Client: The target is a TPM domain-containing protein from unclassified Candidatus Omnitrophota: MVKYLDKNSEAEVTAAIRRAEHKTSGEIRVHLRRKCKGDVFEAARKIFHKLRMHKTKHRNAVLIYVALDSRQFAVLGDRGIHEKVGDLFWKETRDKMKSLFSQARVKEAIVAGVMDAGEKLKYYFPTEKADKNELSDTITAD

The starting design is a 66-residue minibinder: MMTEKEEFDRLADKLLEIMGDQDPDDPNPIPAIALNPPDIKDYRRFKELRKKFPKEYKEKVKELRQ

A model of the two together, with the target as the first chain:
């Protein structure tokens, strides 16, 4: 995990995830890796299932998947989100992250994606304290 | 029945803006993918059809970026 972000950047991302999740029943996770072979959407989908992110009560988990050396990322929301919003819901989030990644501002891109996802999820899935923490980790890597 | 070209046009209209990484000529792409899961079968089919309609794919990407 430290291999992909420095210690302070990792702490900032973790804090952002906790802050964003405090306001919503949705779960937000970040997965980091060096390279992504093949299609980034397929890879993100496999990780989504491996992390059991489809197991939330409202099907409202969001995965931010980043392949640093391959220069690819995906933001993947679960089905419960899609059922409430349209196909272009995350377009601004994606474009904001893409702009920051293109400037080599990796930590900032990830934090922006997390905070933006939290604000969007807050509106559609406001917190219900009993439903928090359905998933085990905030950041994973392989 | 739908021709492959008609199928390509339908899937492009559905998926291109969602996928985010649409410029085949970009030497340093930063692919950004649809934020909610699209129909995985449609996504995989569209990737196949893009290979058969490369000029039409580039034209649709240009239209989207305008």
């Amino acid at each position: 995990m430290v291999k992909y972000l420095d210690k302070n950047s990792e702490a900032e991302v973790t804090a952002a995830i906790r802050r964003a999740e405090h306001k919503t029943s949705g779960e937000i996770r970040v997965h980091l890796r060096r390279k992504c072979k093949g299609d980034v959407f397929e890879a993100a989908r496999k990780i989504f299932h491996k992390l059991r992110m489809h197991k939330t009560k409202h099907r409202n988990a969001v995965l931010i998947y980043v392949a640093l050396d391959s220069r690819q990322f995906a933001v993947l929301g679960d089905r419960g989100i899609h059922e409430k919003v349209g196909d272009l819901f995350w377009k601004e989030t994606r474009d904001k992250m893409k702009s920051l990644f293109s400037q080599a501002r990796v930590k900032e891109a990830i934090v922006a994606g997390v905070m933006d996802a939290g604000e969007k999820l807050k509106y559609y899935f406001p917190t219900e304290k009993a439903d928090k923490n359905e998933l085990s980790d905030t950041i994973t890597a392989d | 029945m739908m021709t492959e070209k008609e199928e390509f046009d339908r899937l492009a209209d559905k998926l291109l803006e969602i996928m985010g990484d649409q410029d085949p000529d970009d030497p340093n792409p930063i692919p950004a993918i649809a934020l909610n899961p699209p129909d995985i079968k449609d996504y995989r089919r569209f990737k196949e059809l893009r290979k058969k309609f490369p000029k039409e794919y580039k034209e649709k990407v240009k239209e989207l970026r305008q």

How does it sit?

Consultant: All structures and binding outcomes here are predictions, with no measurements behind them. The binder lays a strand, residues 31 to 36, alongside the target's strand from R71 to G77. Just before it, binder I30 nestles among target R71, F73, K98, F101 and S102. The binder's first helix leans on target D87 to R94, and its second meets target D39 to R45.

Client: My colleague thinks I30D, A32P, L35V and P37Y together weaken binding. Is that so?

Consultant: Yes, predicted binding is weaker, and no reliable pose emerges. Plausibly, aspartate puts a charge beside target F73 and F101, while proline removes a backbone NH from the binder's strand. The starting design remains the parent, the best so far on which each new design is built.

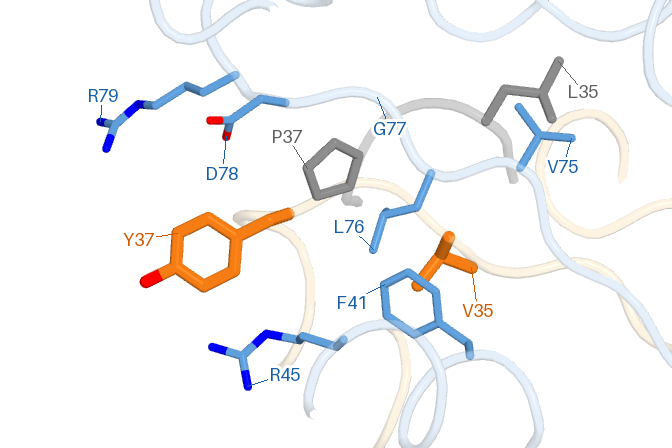
L35V and P37Y laid onto the parent's pose near target F41, L76 and D78, with old side chains gray, new ones orange and target residues blue. Dashes in these pictures mark polar contacts in a single prediction; the description keeps to bonds found in a majority of the models.

Client: Is combining I30Q, A32Q, I33N and A34F neutral?

Consultant: No, it is predicted to be detrimental, again without a dependable pose. Polar amides replace side chains that lay against target V40, F41, F73 and F101. Losing hydrophobic contact is a reasonable guess, though no single substitution can be blamed.

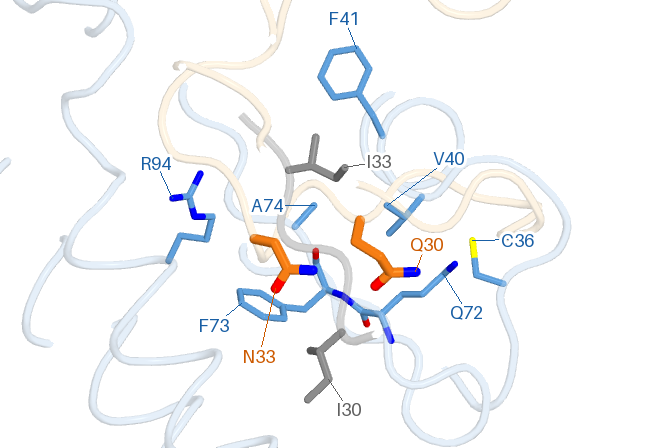
I33N and I30Q laid onto the parent's pose near target V40, F41 and F73.

Client: Which binds more tightly, I30V or the parent?

Consultant: Neither; they look equivalent in the prediction. Valine, one carbon smaller, keeps target K98, F101 and S102 but lets go of R71 and F73. That smaller hydrophobic contact apparently suffices. The parent keeps I30.

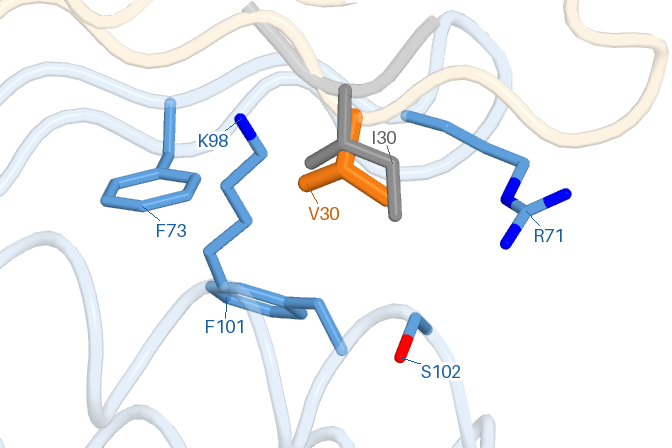
I30V among target R71, F73, K98, F101 and S102.

Client: Estimate what P31G, I33F, N36P and D39Y do together.

Consultant: They are predicted to improve binding greatly. Binder G31 has a backbone NH that proline lacked, and hydrogen-bonds to the backbone of target R71 as well as F73. Binder F33 rests on target V40 and A74 and pairs its backbone with F73 and V75.

Binder P36 keeps the contact with target H82, Y39 makes a new hydrogen bond to target D87, and the binder's N28 now engages target R71. Better strand pairing may explain the gain, but the credit belongs to the group. All four substitutions enter the new parent.

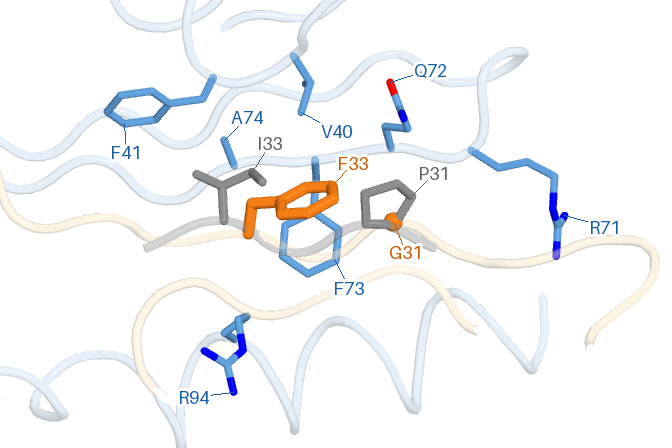
I33F and P31G beside target V40, F41, R71, F73 and A74.

Client: Q22E, F33H, A34I and Y39L would impair recognition. True?

Consultant: True, as modelled. Binder H33 preserves the strand pairing but is more polar against target V40 and F41, and binder L39 cannot hydrogen-bond to target D87 as tyrosine did. Binder position 34 trades target V75 for W90, K91 and R94, while binder E22 finds no lasting partner. The changes at 33 and 39 are plausible causes, and the parent stays.

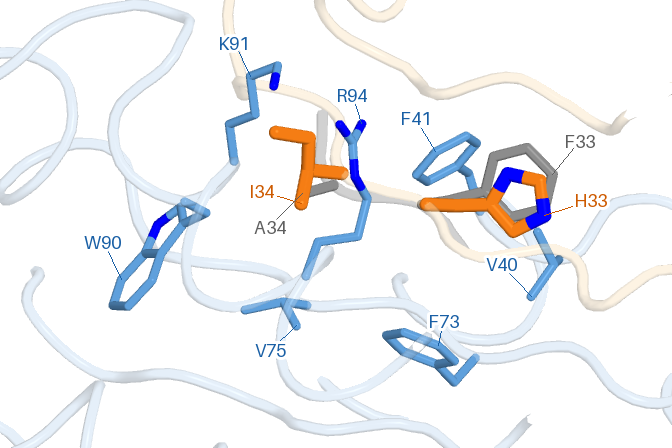
F33H and A34I with target V40, F41, V75, W90 and R94.

Client: My colleague expects P38L to bind more poorly than the parent. Your opinion?

Consultant: The prediction agrees with your colleague. Binder P38 touches target H82, whereas leucine turns to R79, and neighbouring contacts shuffle. Proline often suits the start of a helix, so its rigidity may matter here. It is retained.

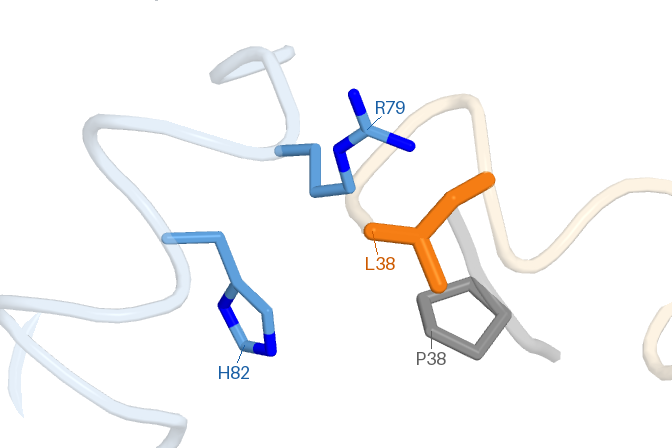
P38L beside target R79 and H82.

Client: Are I30W, G31V, P37D and R44K neutral as a set?

Consultant: No, computed binding is far worse. Binder W30 reaches further, to target V66 and L68, but V31 pushes a side chain against target Q72. Binder D37 forms a salt bridge with target R59 while sitting near the like-charged D78, and binder K44 lacks arginine's bridge to target E42. Crowding and repulsion may outweigh the added contacts.

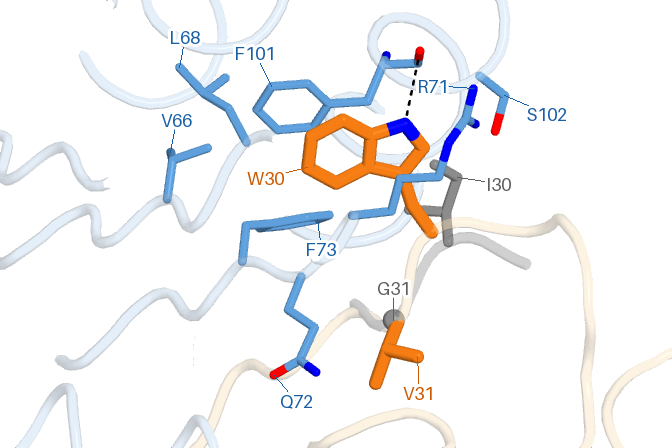
I30W and G31V with target V66, L68, Q72, F73 and F101.

Client: Compare D21Y, A32I, F33Y and L35M with the parent. Which binds more tightly?

Consultant: Neither is predicted to lead. Binder I32 adds target M97 and F101 to its contacts, Y33 keeps the strand pairing, M35 lies on target F41 as leucine did, and Y21 still only grazes target K98. Keeping 33 aromatic and 32 and 35 hydrophobic seems tolerated, but the parent is unchanged.

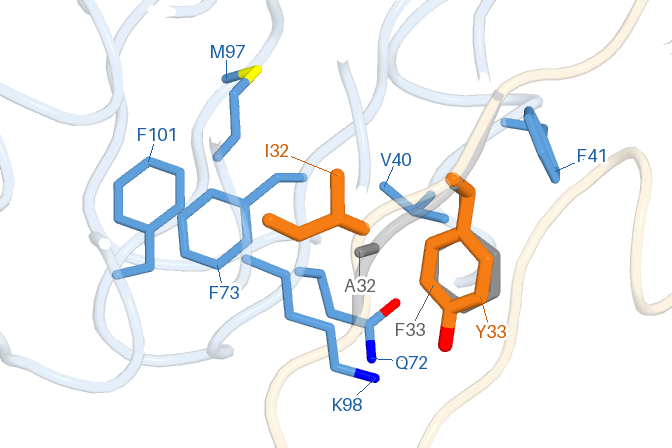
F33Y and A32I with target V40, F41, F73, M97 and F101.

Client: Would P37I improve, impair or maintain binding?

Consultant: Expect a large improvement in modelled binding. Proline touched target D78 and R79. Isoleucine reaches target F48, L76 and G77, keeps D78, and forms a backbone hydrogen bond with G77. The likely reason is that a freed NH extends the strand pairing while the side chain covers a hydrophobic patch. I37 joins the parent.

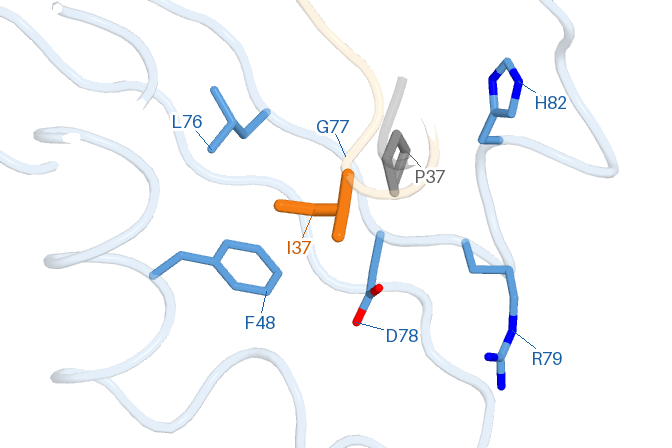
P37I among target F48, L76, G77, D78 and R79.

Client: G31A would impair recognition. Is that true?

Consultant: True, and the predicted loss is large. The backbone bonds to target R71 and F73 survive, but the added methyl meets target Q72, and binder Q22 loses its hydrogen bonds to target S70 and Q72. There appears to be too little room for even this small side chain, so glycine stays.

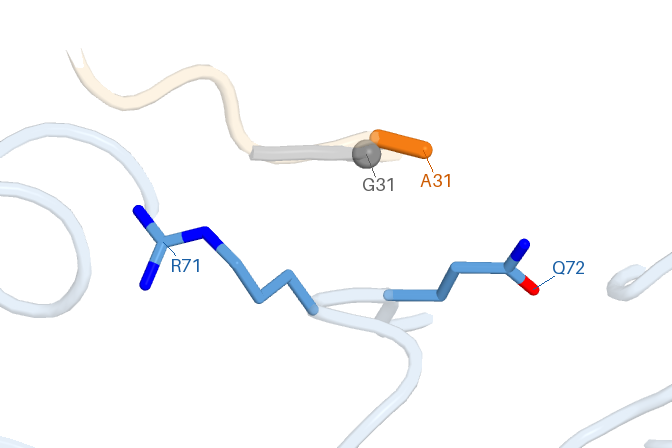
G31A beside target R71 and Q72.

Client: Does a design with P29N, G31N, P36L and R44K bind more poorly, as my colleague suspects?

Consultant: Yes, far more poorly in the prediction. Binder N31 presses on target Q72, and the binder's Q22 contacts vanish, echoing G31A. Binder position 29 loses its backbone bond to target R71, and 44 its salt bridge to target E42, while L36 keeps proline's contacts with target H82 and W90. Losing glycine could be enough, though the others may contribute.

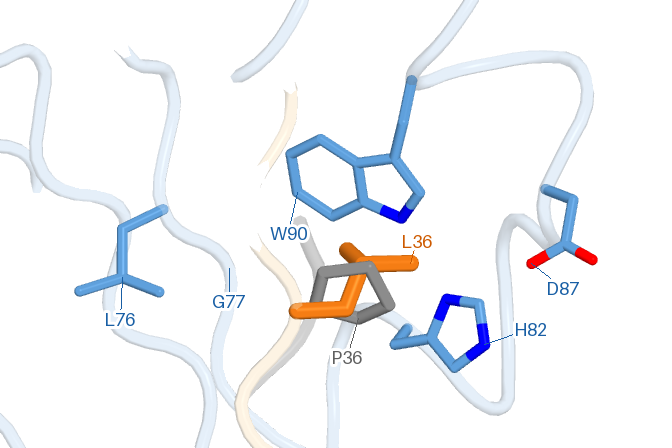
P36L near target H82, D87 and W90.

Client: Is R44E neutral as far as binding goes?

Consultant: Yes, it is predicted to be neutral. Arginine pairs with target E42 but also sits near the positive R45, and glutamate makes no lasting contact. Perhaps the lost attraction and the relieved repulsion cancel. The parent retains R44.

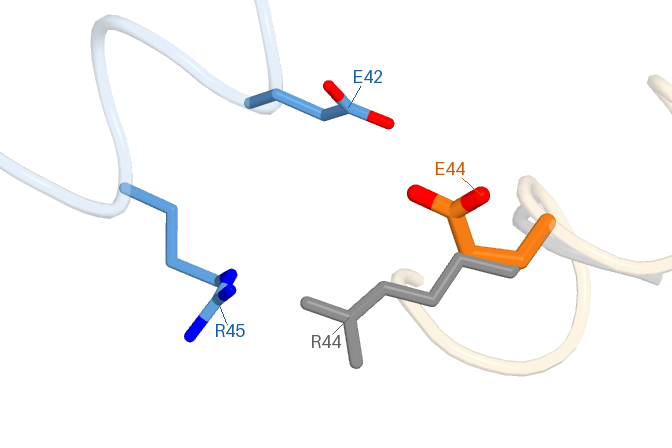
R44E beside target E42 and R45.

Client: Which binds more tightly, the parent or a design with N28D, G31H, I37L and K47S?

Consultant: The parent, by a wide predicted margin. Binder L37 preserves the contact with target F48 and the bond to G77, and binder D28 swaps hydrogen bonds for a salt bridge with target R71. However, binder H31 meets target Q72, the binder's Q22 disengages, and its S47 gives up lysine's salt bridges to target D39 and E42. Position 31 is again a likely cause, though not isolated here.

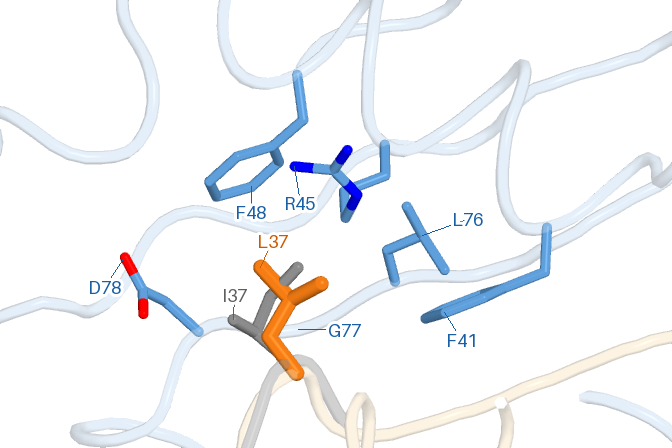
I37L among target R45, F48, G77 and D78.

Client: What is your estimate for N28Y, I30Q, F33V and A34W?

Consultant: They are expected to impair binding severely, and the design cannot be placed with confidence. In the parent, these positions hold target R71, F101, the V40 and F41 patch, and W90 respectively. A polar residue at 30, a smaller one at 33 and a bulky one at 34 could each disturb the fit, but there are no new contacts to judge by.

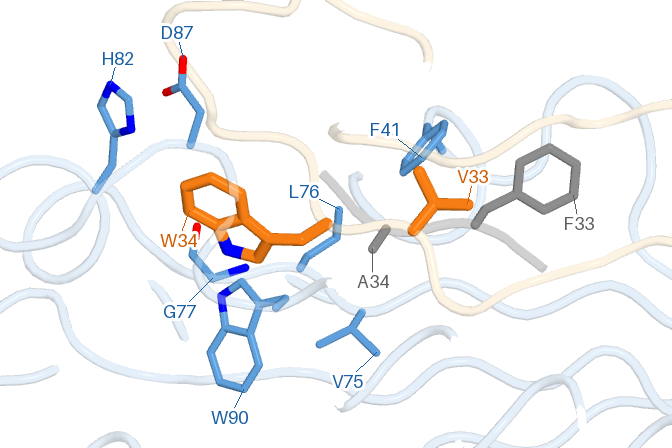
F33V and A34W near target F41, V75 and W90.

Client: F33S would impair recognition. True or false?

Consultant: True, predicted binding falls sharply. Serine keeps the backbone pairing and still touches target F41 and A74, but loses the packing against V40, Q72 and F73. Binder Q22 also loses its hold. This suggests that the strand needs a large side chain here as well as its backbone bonds, and F33 stays.

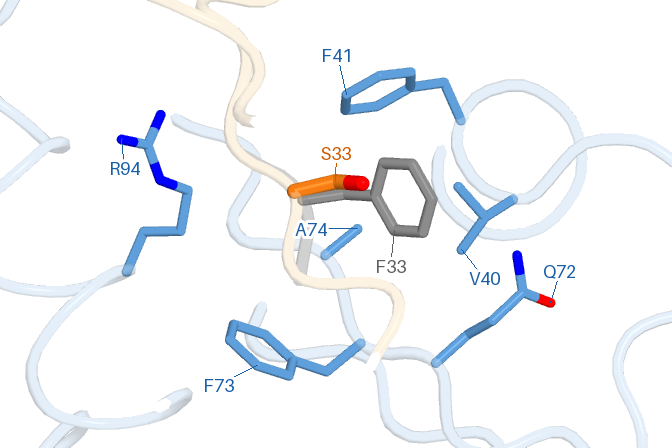
F33S with target V40, F41, Q72, F73 and A74.

Client: My colleague thinks N28Q, P29V, A34V and Y39R bind worse than the parent. Do you agree?

Consultant: Yes, much worse as computed. Binder positions 28 and 29 lose their hydrogen bonds to target R71, and binder Q22 detaches. Binder R39 forms a salt bridge with target D87 but gives up tyrosine's packing and hydrogen bonds with H82 and D87. Binder V34 adds target V75, which apparently cannot offset the losses.

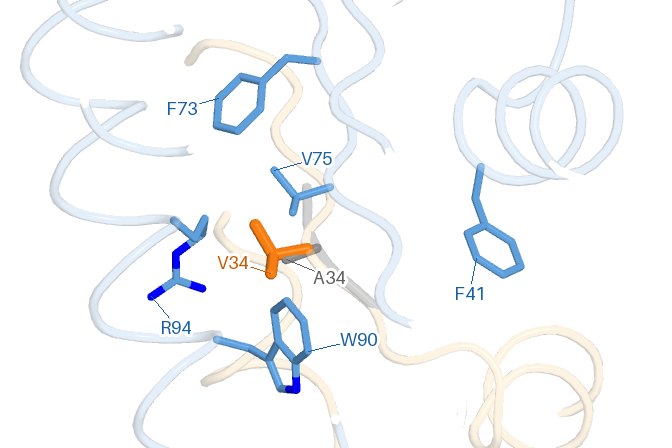
A34V near target V75, W90 and R94.

Client: Which design is best overall?

Consultant: The one carrying P31G, I33F, N36P, P37I and D39Y. It is predicted to bind far better than the start, with a confidently modelled interface: MMTEKEEFDRLADKLLEIMGDQDPDDPNPIGAFALPIPYIKDYRRFKELRKKFPKEYKEKVKELRQ

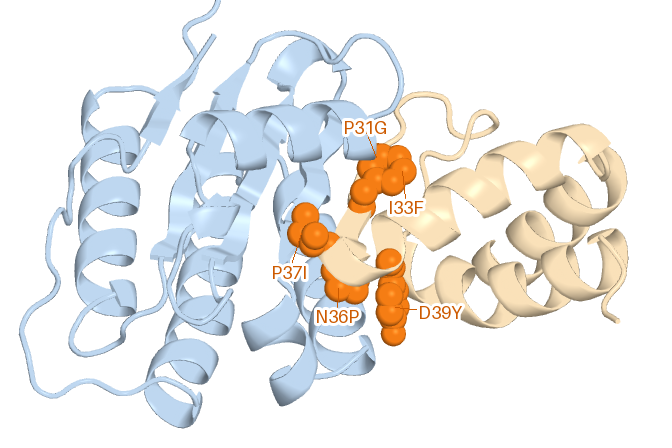
The final complex, with the target pale blue, the binder pale orange and side chains that differ from the start as orange spheres.

Client: What does this target want from a binder?

Consultant: The predictions favor a strand whose backbone pairs with target R71, F73, V75 and G77. Single substitutions give the clearest support to glycine at binder position 31, leaving room by target Q72; an aromatic ring at 33, covering target V40 and F41; isoleucine at 37, reaching target F48 and L76; and proline at 38.

They also accept isoleucine or valine at binder position 30. Binder N28 against target R71, and binder Y39 against target H82 and D87, look useful, though that evidence comes from grouped substitutions. The salt bridge at binder position 44 seems dispensable.

The predictions argue against adding a side chain at 31, shrinking 33 to serine or putting leucine at 38 and, less directly, against polar replacements at 30 and 32.